# Fitting an antibody to a helical surface on a monooxygenase

How does an antibody grip a surface where greasy side chains lie among polar groups and exposed backbone? It has to cover the hydrocarbon while giving partners to the polar atoms it takes away from water. That was the problem on a largely helical face of our target, an antibiotic biosynthesis monooxygenase from an Actinomycetes bacterium. Every structure and binding effect here was computed, and none was measured.

The target sequence: MTIVIRGTLPVRADKRDEAIAAFIAVSEGSESEAGCQVYRFSEDVREPNTFIITEHWDDEAALGGHFQTAHMAAFTSIVGDLLAGAPDVVKYQVSSFGPLHG

The starting antibody Fv: VH: EVQLVQSGAEVKKPGSSVKVSCKASGYSSSGHPLSWVRQAPGQGLEWMGEILPIFRATYYAQKFQGRVTITADESTSTAYMELSSLRSEDTAVYYCARIDNETLTLAYWGQGTLVTVSS VL: NFMLTQPHSVSESPGKTVTISCTRSSGSIGSQDVQWYQQRPGSAPTTVIYRDDERPSGVPDRFSGSIDSSSNSASLTISGLKTEDEADYYCQSIDDDTGEKVFGGGTKLTVL

Structure prediction before any mutation:
Amino acid sequence: MTIVIRGTLPVRADKRDEAIAAFIAVSEGSESEAGCQVYRFSEDVREPNTFIITEHWDDEAALGGHFQTAHMAAFTSIVGDLLAGAPDVVKYQVSSFGPLHG
Amino acid sequence: EVQLVQSGAEVKKPGSSVKVSCKASGYSSSGHPLSWVRQAPGQGLEWMGEILPIFRATYYAQKFQGRVTITADESTSTAYMELSSLRSEDTAVYYCARIDNETLTLAYWGQGTLVTVSS
Amino acid sequence: NFMLTQPHSVSESPGKTVTISCTRSSGSIGSQDVQWYQQRPGSAPTTVIYRDDERPSGVPDRFSGSIDSSSNSASLTISGLKTEDEADYYCQSIDDDTGEKVFGGGTKLTVL
Repeated sequence: MTIVIRGTLPVRADKRDEAIAAFIAVSEGSESEAGCQVYRFSEDVREPNTFIITEHWDDEAALGGHFQTAHMAAFTSIVGDLLAGAPDVVKYQVSSFGPLHG
Repeated sequence: EVQLVQSGAEVKKPGSSVKVSCKASGYSSSGHPLSWVRQAPGQGLEWMGEILPIFRATYYAQKFQGRVTITADESTSTAYMELSSLRSEDTAVYYCARIDNETLTLAYWGQGTLVTVSS
Repeated sequence: NFMLTQPHSVSESPGKTVTISCTRSSGSIGSQDVQWYQQRPGSAPTTVIYRDDERPSGVPDRFSGSIDSSSNSASLTISGLKTEDEADYYCQSIDDDTGEKVFGGGTKLTVL
């Protein structure tokens, strides 16, 4: 069952460039994982420095494996210093997904 | 250096619950996962579950799913493990252990908490 | 799920070499990194090998780790045995399907 993660990360204005570099690095590592379908940071157009992470994983085991990777450990070691507030991260278990009209 | 200090030994009856605390001193980051590992007398190590406090992400061994709850309070740098529906085979030393993010090993261990379940 | 099987005990004389095996029951030993932990009586474990064969700072080079894919096993080798090496040793890996950390049953090393 596909796992979808949606997270909101409020980034400190004085740490924006560092945060973007960290997001790029963890995304490159995560996209190389066998069970990763989507791993994408975007910025909220109405809330500067608020970033949204969207992740799609093949299953719970793929997500569990993701938390065991060196690139995720490197990211979590520094991300707390980059944030202006608590992240809000939710998980969805989906029965199916596909193109909007498919 | 990081030190993990656990709550004291407990004696419990079957069917009850226990909540063990693990306080980090010198603690600098909630981005380091914290595992709970137990060891029954004369037995080996058994991984129970893990929390990544910054995202409140928990992950439990299937054997303990439904009986174990791992939480963290960032304001006090304290993690908790609660095990419910205790049985005599749950008698063990319970350790908290912090993952070192460079080696990905359980590098820093608390002193252990003996939980005795006697009928 | 899989099991990591270790000998229950091994013994050897000071100055000699001992090898402790860790055999994976299903799936490949090489699919996930193997760690080794040392536990002295009454103490919490400490790491002696990570990523199959790397030593943390402060661990003597007489400790080494290896993987043998043909026997589907990992090994901890301790050369130049000292009485201070007397301890329980655990291998640890990750279950590919669940992401759970799995420990071997442990090996009691006696240095005679």

I'll mark heavy-chain residues H: and light-chain residues L:, leaving target residues unprefixed. Numbering is sequential along each chain, not by an antibody scheme.

In the starting model, our first lead, CDR-H2 lay against a hydrophobic patch that included F67, F75 and V79, while CDR-H1, CDR-H3 and CDR-L3 supplied hydrogen bonds.

## H:I54V/H:L104S

H:I54 in CDR-H2 rested on V79, and H:L104 in CDR-H3 grazed Q68, T69, A70 and A73. When the binder carried valine and serine there, its predicted affinity fell sharply. No reliable pose emerged. Both substitutions removed hydrocarbon, perhaps loosening the fit, but either could have been responsible.

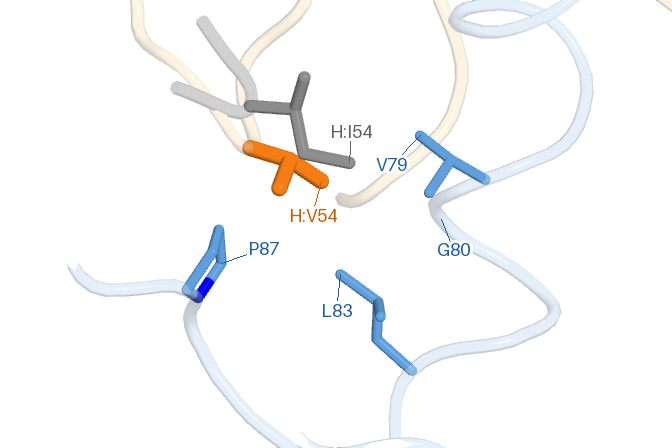
H:I54V is shown near V79, G80, L83 and P87, with the old side chain gray, the new one orange and target residues blue. Only one of the repeated predictions is pictured each time, with dashes for its possible hydrogen bonds; some don't hold up in repeat predictions, and the text doesn't count them.

## H:N101W

H:N101 in CDR-H3 sat against A73 and hydrogen-bonded to its backbone and to S77. Relative to the current lead, tryptophan seemed to strongly disfavor the modelled complex. The antibody could not be placed with confidence. Presumably a bulky indole could not reproduce the small amide's bonding.

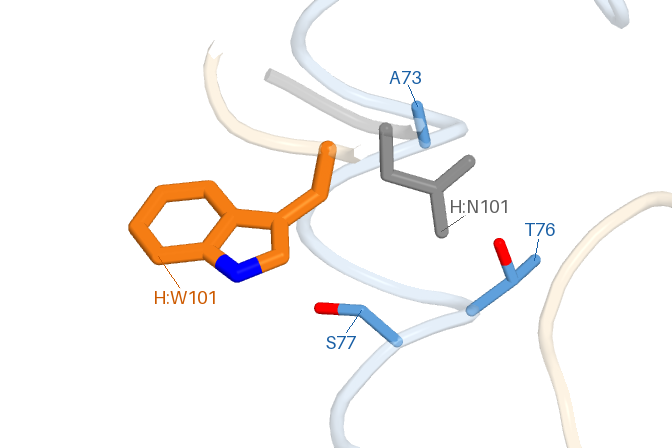
H:N101W is shown with A73, T76 and S77.

## L:D96W

Over in CDR-L3, L:D96 only brushed A61. Tryptophan here made for a worse predicted binder. The ring settled on G65 and L:K101 gained packing against Q68, but H:N101 lost its bond to S77. The added contact apparently did not repay the disturbance.

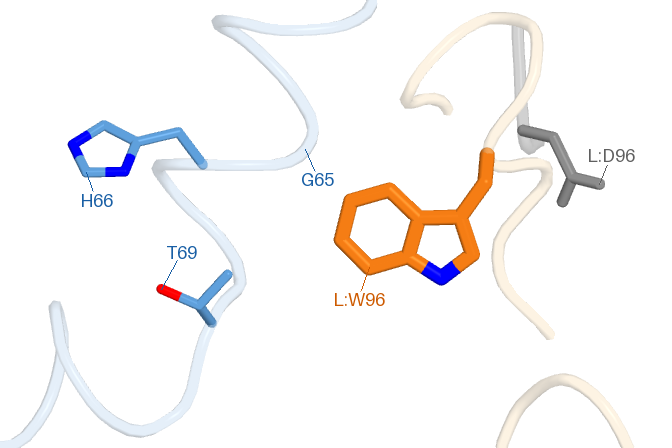
L:D96W is shown with G65, H66 and T69.

## H:S29F/L:I94L

H:S29 in CDR-H1 had no lasting contact, while L:I94 in CDR-L3 leaned on Q68. With both substitutions, predicted affinity held about steady. The phenylalanine found no partner and the leucine kept the Q68 contact, which may explain the tie, although the bond from H:N101 to S77 dropped out. The pair was not kept.

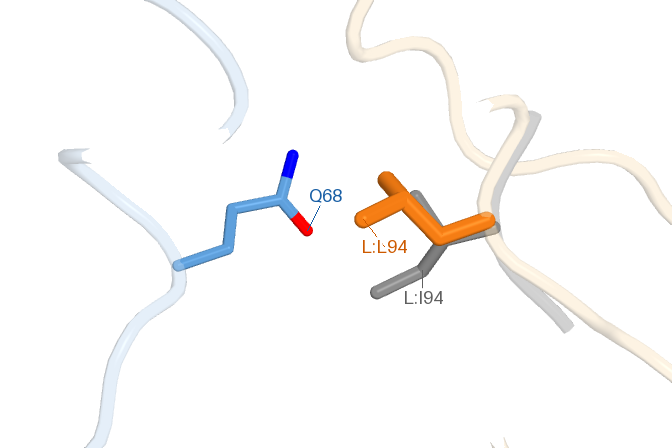
L:I94L is shown beside Q68.

## H:N101H/L:T98N

This variant replaced the asparagine bonded to A73 and S77, along with L:T98 in CDR-L3, which skimmed A61. The pair was predicted to disfavor complex formation heavily, and it gave no trustworthy pose. Histidine can form hydrogen bonds, but its ring may have misplaced them. We cannot exclude a cost from the light-chain substitution.

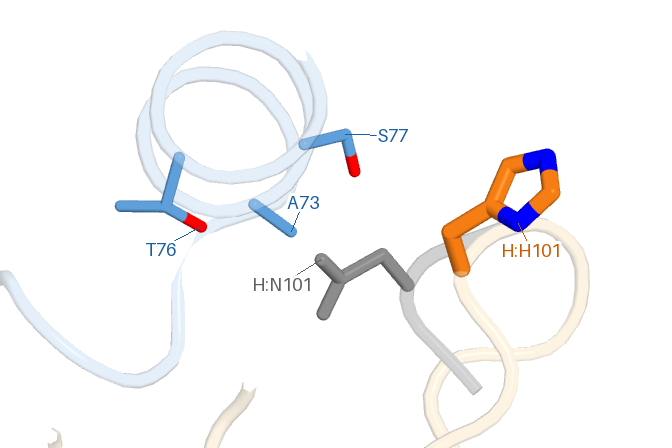
H:N101H is laid onto the earlier design's pose, beside A73, T76 and S77.

## H:I54L/H:L104M

Here H:I54, on V79, and H:L104, at the fringe of Q68 to A70 and A73, both stayed hydrophobic. That made for a far worse predicted binder, with no dependable pose. Shape may therefore have mattered as well as greasiness at one or both positions.

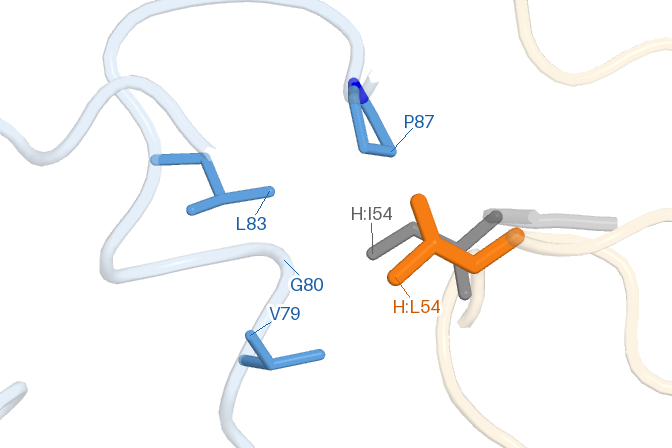
H:I54L is shown with V79, G80, L83 and P87.

## H:T105S

H:T105 in CDR-H3 made no consistent contact. With serine there, computed affinity stayed roughly level, and the current lead stood. Serine also stayed clear of the target. Elsewhere H:Y59 met F67 while H:N101 lost its S77 bond, changes that may have offset each other.

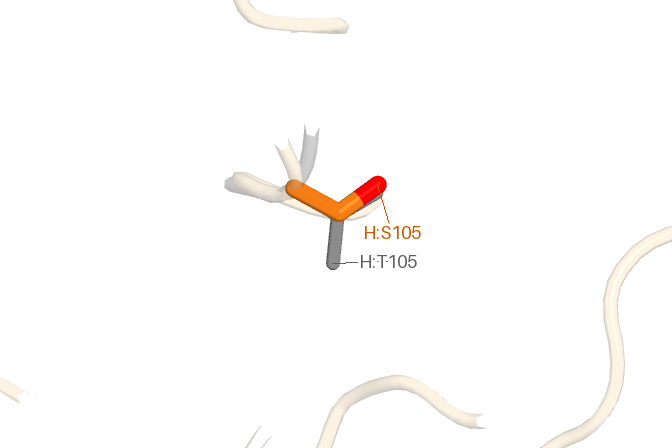
H:T105S is shown with no target residue near enough to draw.

## H:L52Y/H:L104I

H:L52 in CDR-H2 nestled against F67 and T76, whereas H:L104 touched the stretch around A70 only lightly. Relative to the current lead, these substitutions seemed to greatly disfavor binding in the model. No pose was convincing. Tyrosine might have crowded F67, or isoleucine's branching might have strained CDR-H3.

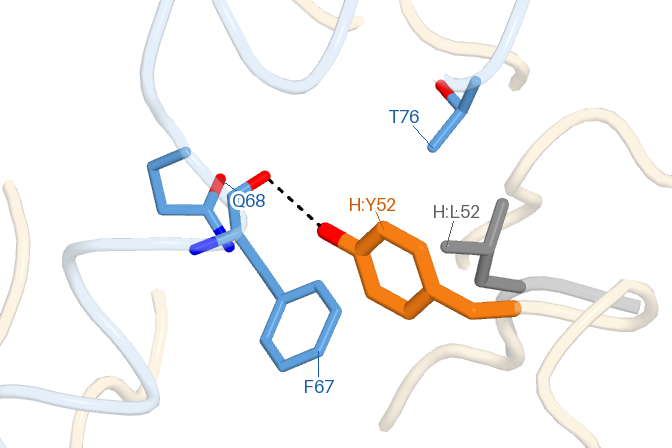
H:L52Y is shown with F67, Q68 and T76.

## H:L52E/L:D97Q

The same leucine on F67 and T76 became glutamate, and L:D97 in CDR-L3, just reaching A61, became glutamine. The result was a much poorer predicted binder whose placement was uncertain. Burying a charge against phenylalanine is generally costly, so I suspect the glutamate, though it was never tested alone.

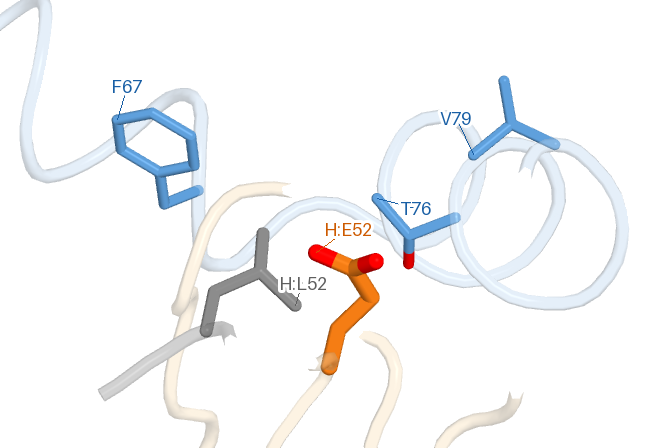
H:L52E is shown with F67, T76 and V79.

## L:G99S

L:G99 in CDR-L3 made only glancing contact with Q68. When the binder carried serine there, its predicted affinity rose greatly, and this variant became the current lead.

Look at what one small residue did. L:S99 hydrogen-bonded to the backbones of A61 and G65, fitted against G64, and used its own backbone to bond with Q68. Meanwhile H:Y59 reached E60, and L:I94 eased away from Q68. Alanine and glycine leave a helix's backbone accessible, so a short hydroxyl side chain probably suited this spot by finding polar partners without needing much room.

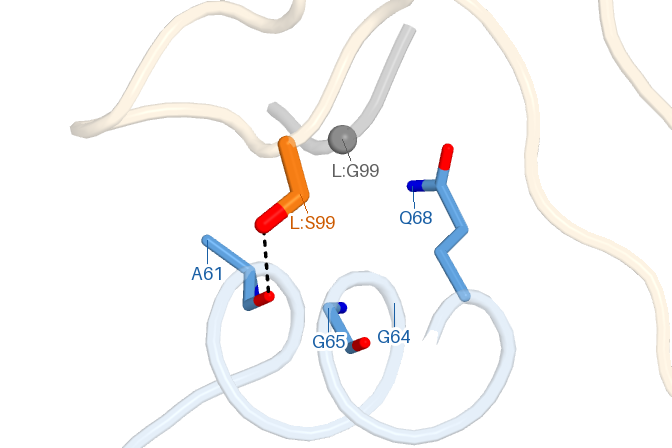
L:G99S is shown with A61, G64, G65 and Q68.

## L:I94L

In the new lead, L:I94 merely grazed Q68. Leucine seemed to disfavor formation of the modelled complex and was set aside. It grazed Q68 too, so the contacts did not explain the loss.

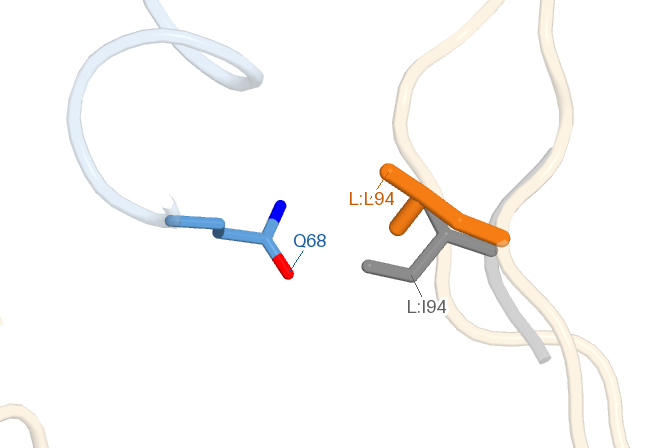
L:I94L is shown next to Q68.

## H:I99M/H:A107G

Neither H:I99 nor H:A107, at opposite ends of CDR-H3, steadily engaged the target. Replacing both made for a worse predicted binder. Methionine brushed F67 and A73, and H:Y59 gained A61, but H:N101 lost its S77 bond and L:S99 its fit against G64. A reshaped or looser loop may have unsettled those contacts.

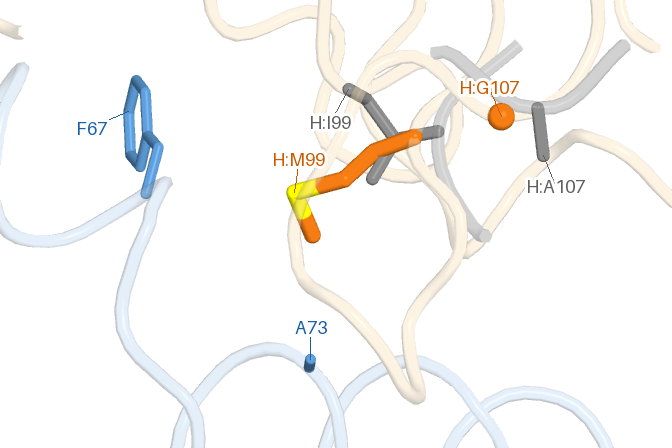
H:I99M/H:A107G is shown with F67 and A73.

## L:G30T

L:G30 in CDR-L1 had no regular partner on the target. With threonine there, expected affinity was essentially unchanged, and the current lead remained. Threonine found no partner either, suggesting that this position lay outside the working interface.

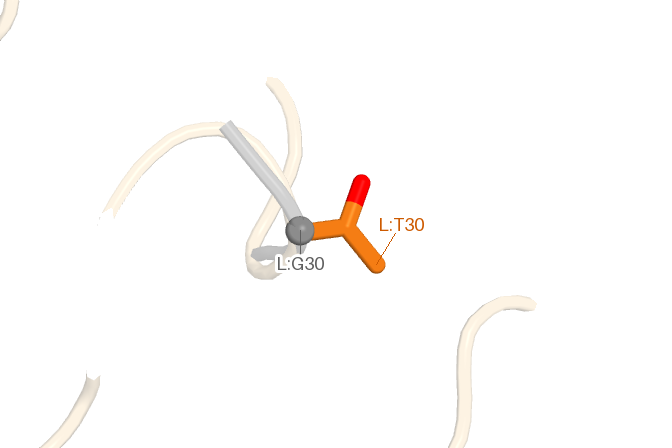
L:G30T is shown with no target residue within drawing range.

## H:P33L/L:I94L

H:P33 in CDR-H1 lacked a stable contact, and L:I94 still only skimmed Q68. Relative to the current lead, two leucines seemed to favor complex formation in the model, and both were carried forward.

H:L33 packed against F67 and Q68, while L:L94 remained marginal. H:E50 also closed on Q68, and H:Y59 on A61. Because L:I94L alone had fared worse on this same lead, the gain pointed to H:P33L, although the two might have cooperated. Leucine probably reached a surface that proline's compact ring could not.

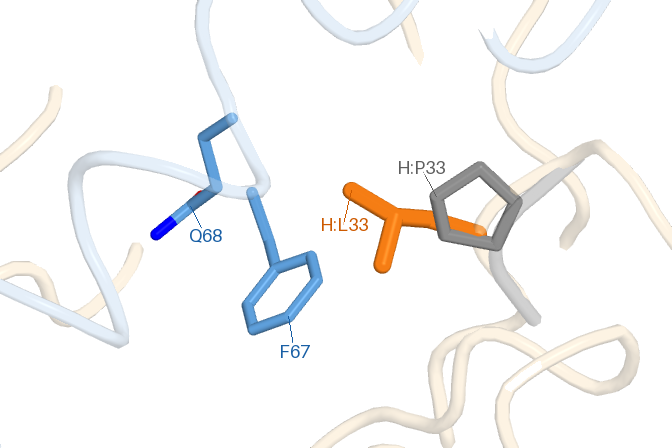
H:P33L is shown with F67 and Q68.

## H:L33V/H:N101W

This variant shortened the leucine lying on F67 and Q68 and replaced the asparagine bonded to A73 and S77. It made for a far worse predicted binder.

Valine scarcely reached F67, and tryptophan lay on A73 and A74 without either hydrogen bond. H:H32 gained contact with S77, H:L52 regained T76, and H:E50 traded its packing on Q68 for a hydrogen bond. However, H:Y59 left A61, and L:S99 lost its bond to Q68. Both substitutions plausibly hurt, and tryptophan had already fared badly alone.

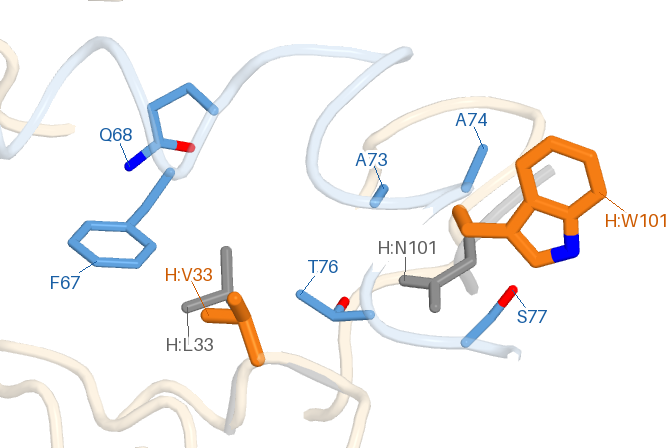
H:L33V/H:N101W is shown with F67, Q68, A73, A74, T76 and S77.

## What the target asked of a binder

The best design carried H:P33L/L:I94L/L:G99S. It had a confidently modelled interface and was predicted to bind far better than the start.

Its sequence: VH: EVQLVQSGAEVKKPGSSVKVSCKASGYSSSGHLLSWVRQAPGQGLEWMGEILPIFRATYYAQKFQGRVTITADESTSTAYMELSSLRSEDTAVYYCARIDNETLTLAYWGQGTLVTVSS VL: NFMLTQPHSVSESPGKTVTISCTRSSGSIGSQDVQWYQQRPGSAPTTVIYRDDERPSGVPDRFSGSIDSSSNSASLTISGLKTEDEADYYCQSLDDDTSEKVFGGGTKLTVL

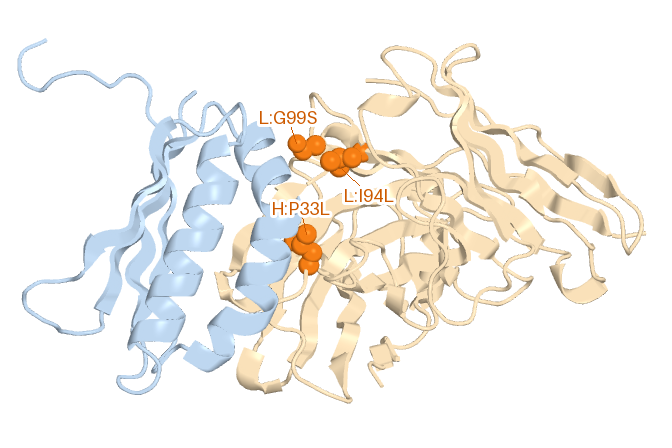
The whole final complex is shown with the target pale blue, the binder pale orange and the side chains that differ from the start as orange spheres.

So what should you take away? The predictions favored small polar side chains where target backbone was within reach: serine at L:99 for A61 and G65, and asparagine at H:101 for A73, with a further bond to S77. Around F67 they favored leucine at H:33, alongside H:L52 and H:A57. Supporting contacts, never varied, came from H:F55 on F75, P87 and V89, H:Y59 on E60, A61 and G64, H:E50 and L:K101 on Q68, and the backbone of H:G31 on T76.

The predictions argued against rings at H:101 and tryptophan at L:96. They also favored leaving the aliphatic H:L52, H:I54 and H:L104 alone, though these were only changed in paired substitutions. Above all, they favored new contacts that left the existing hydrogen bonds intact.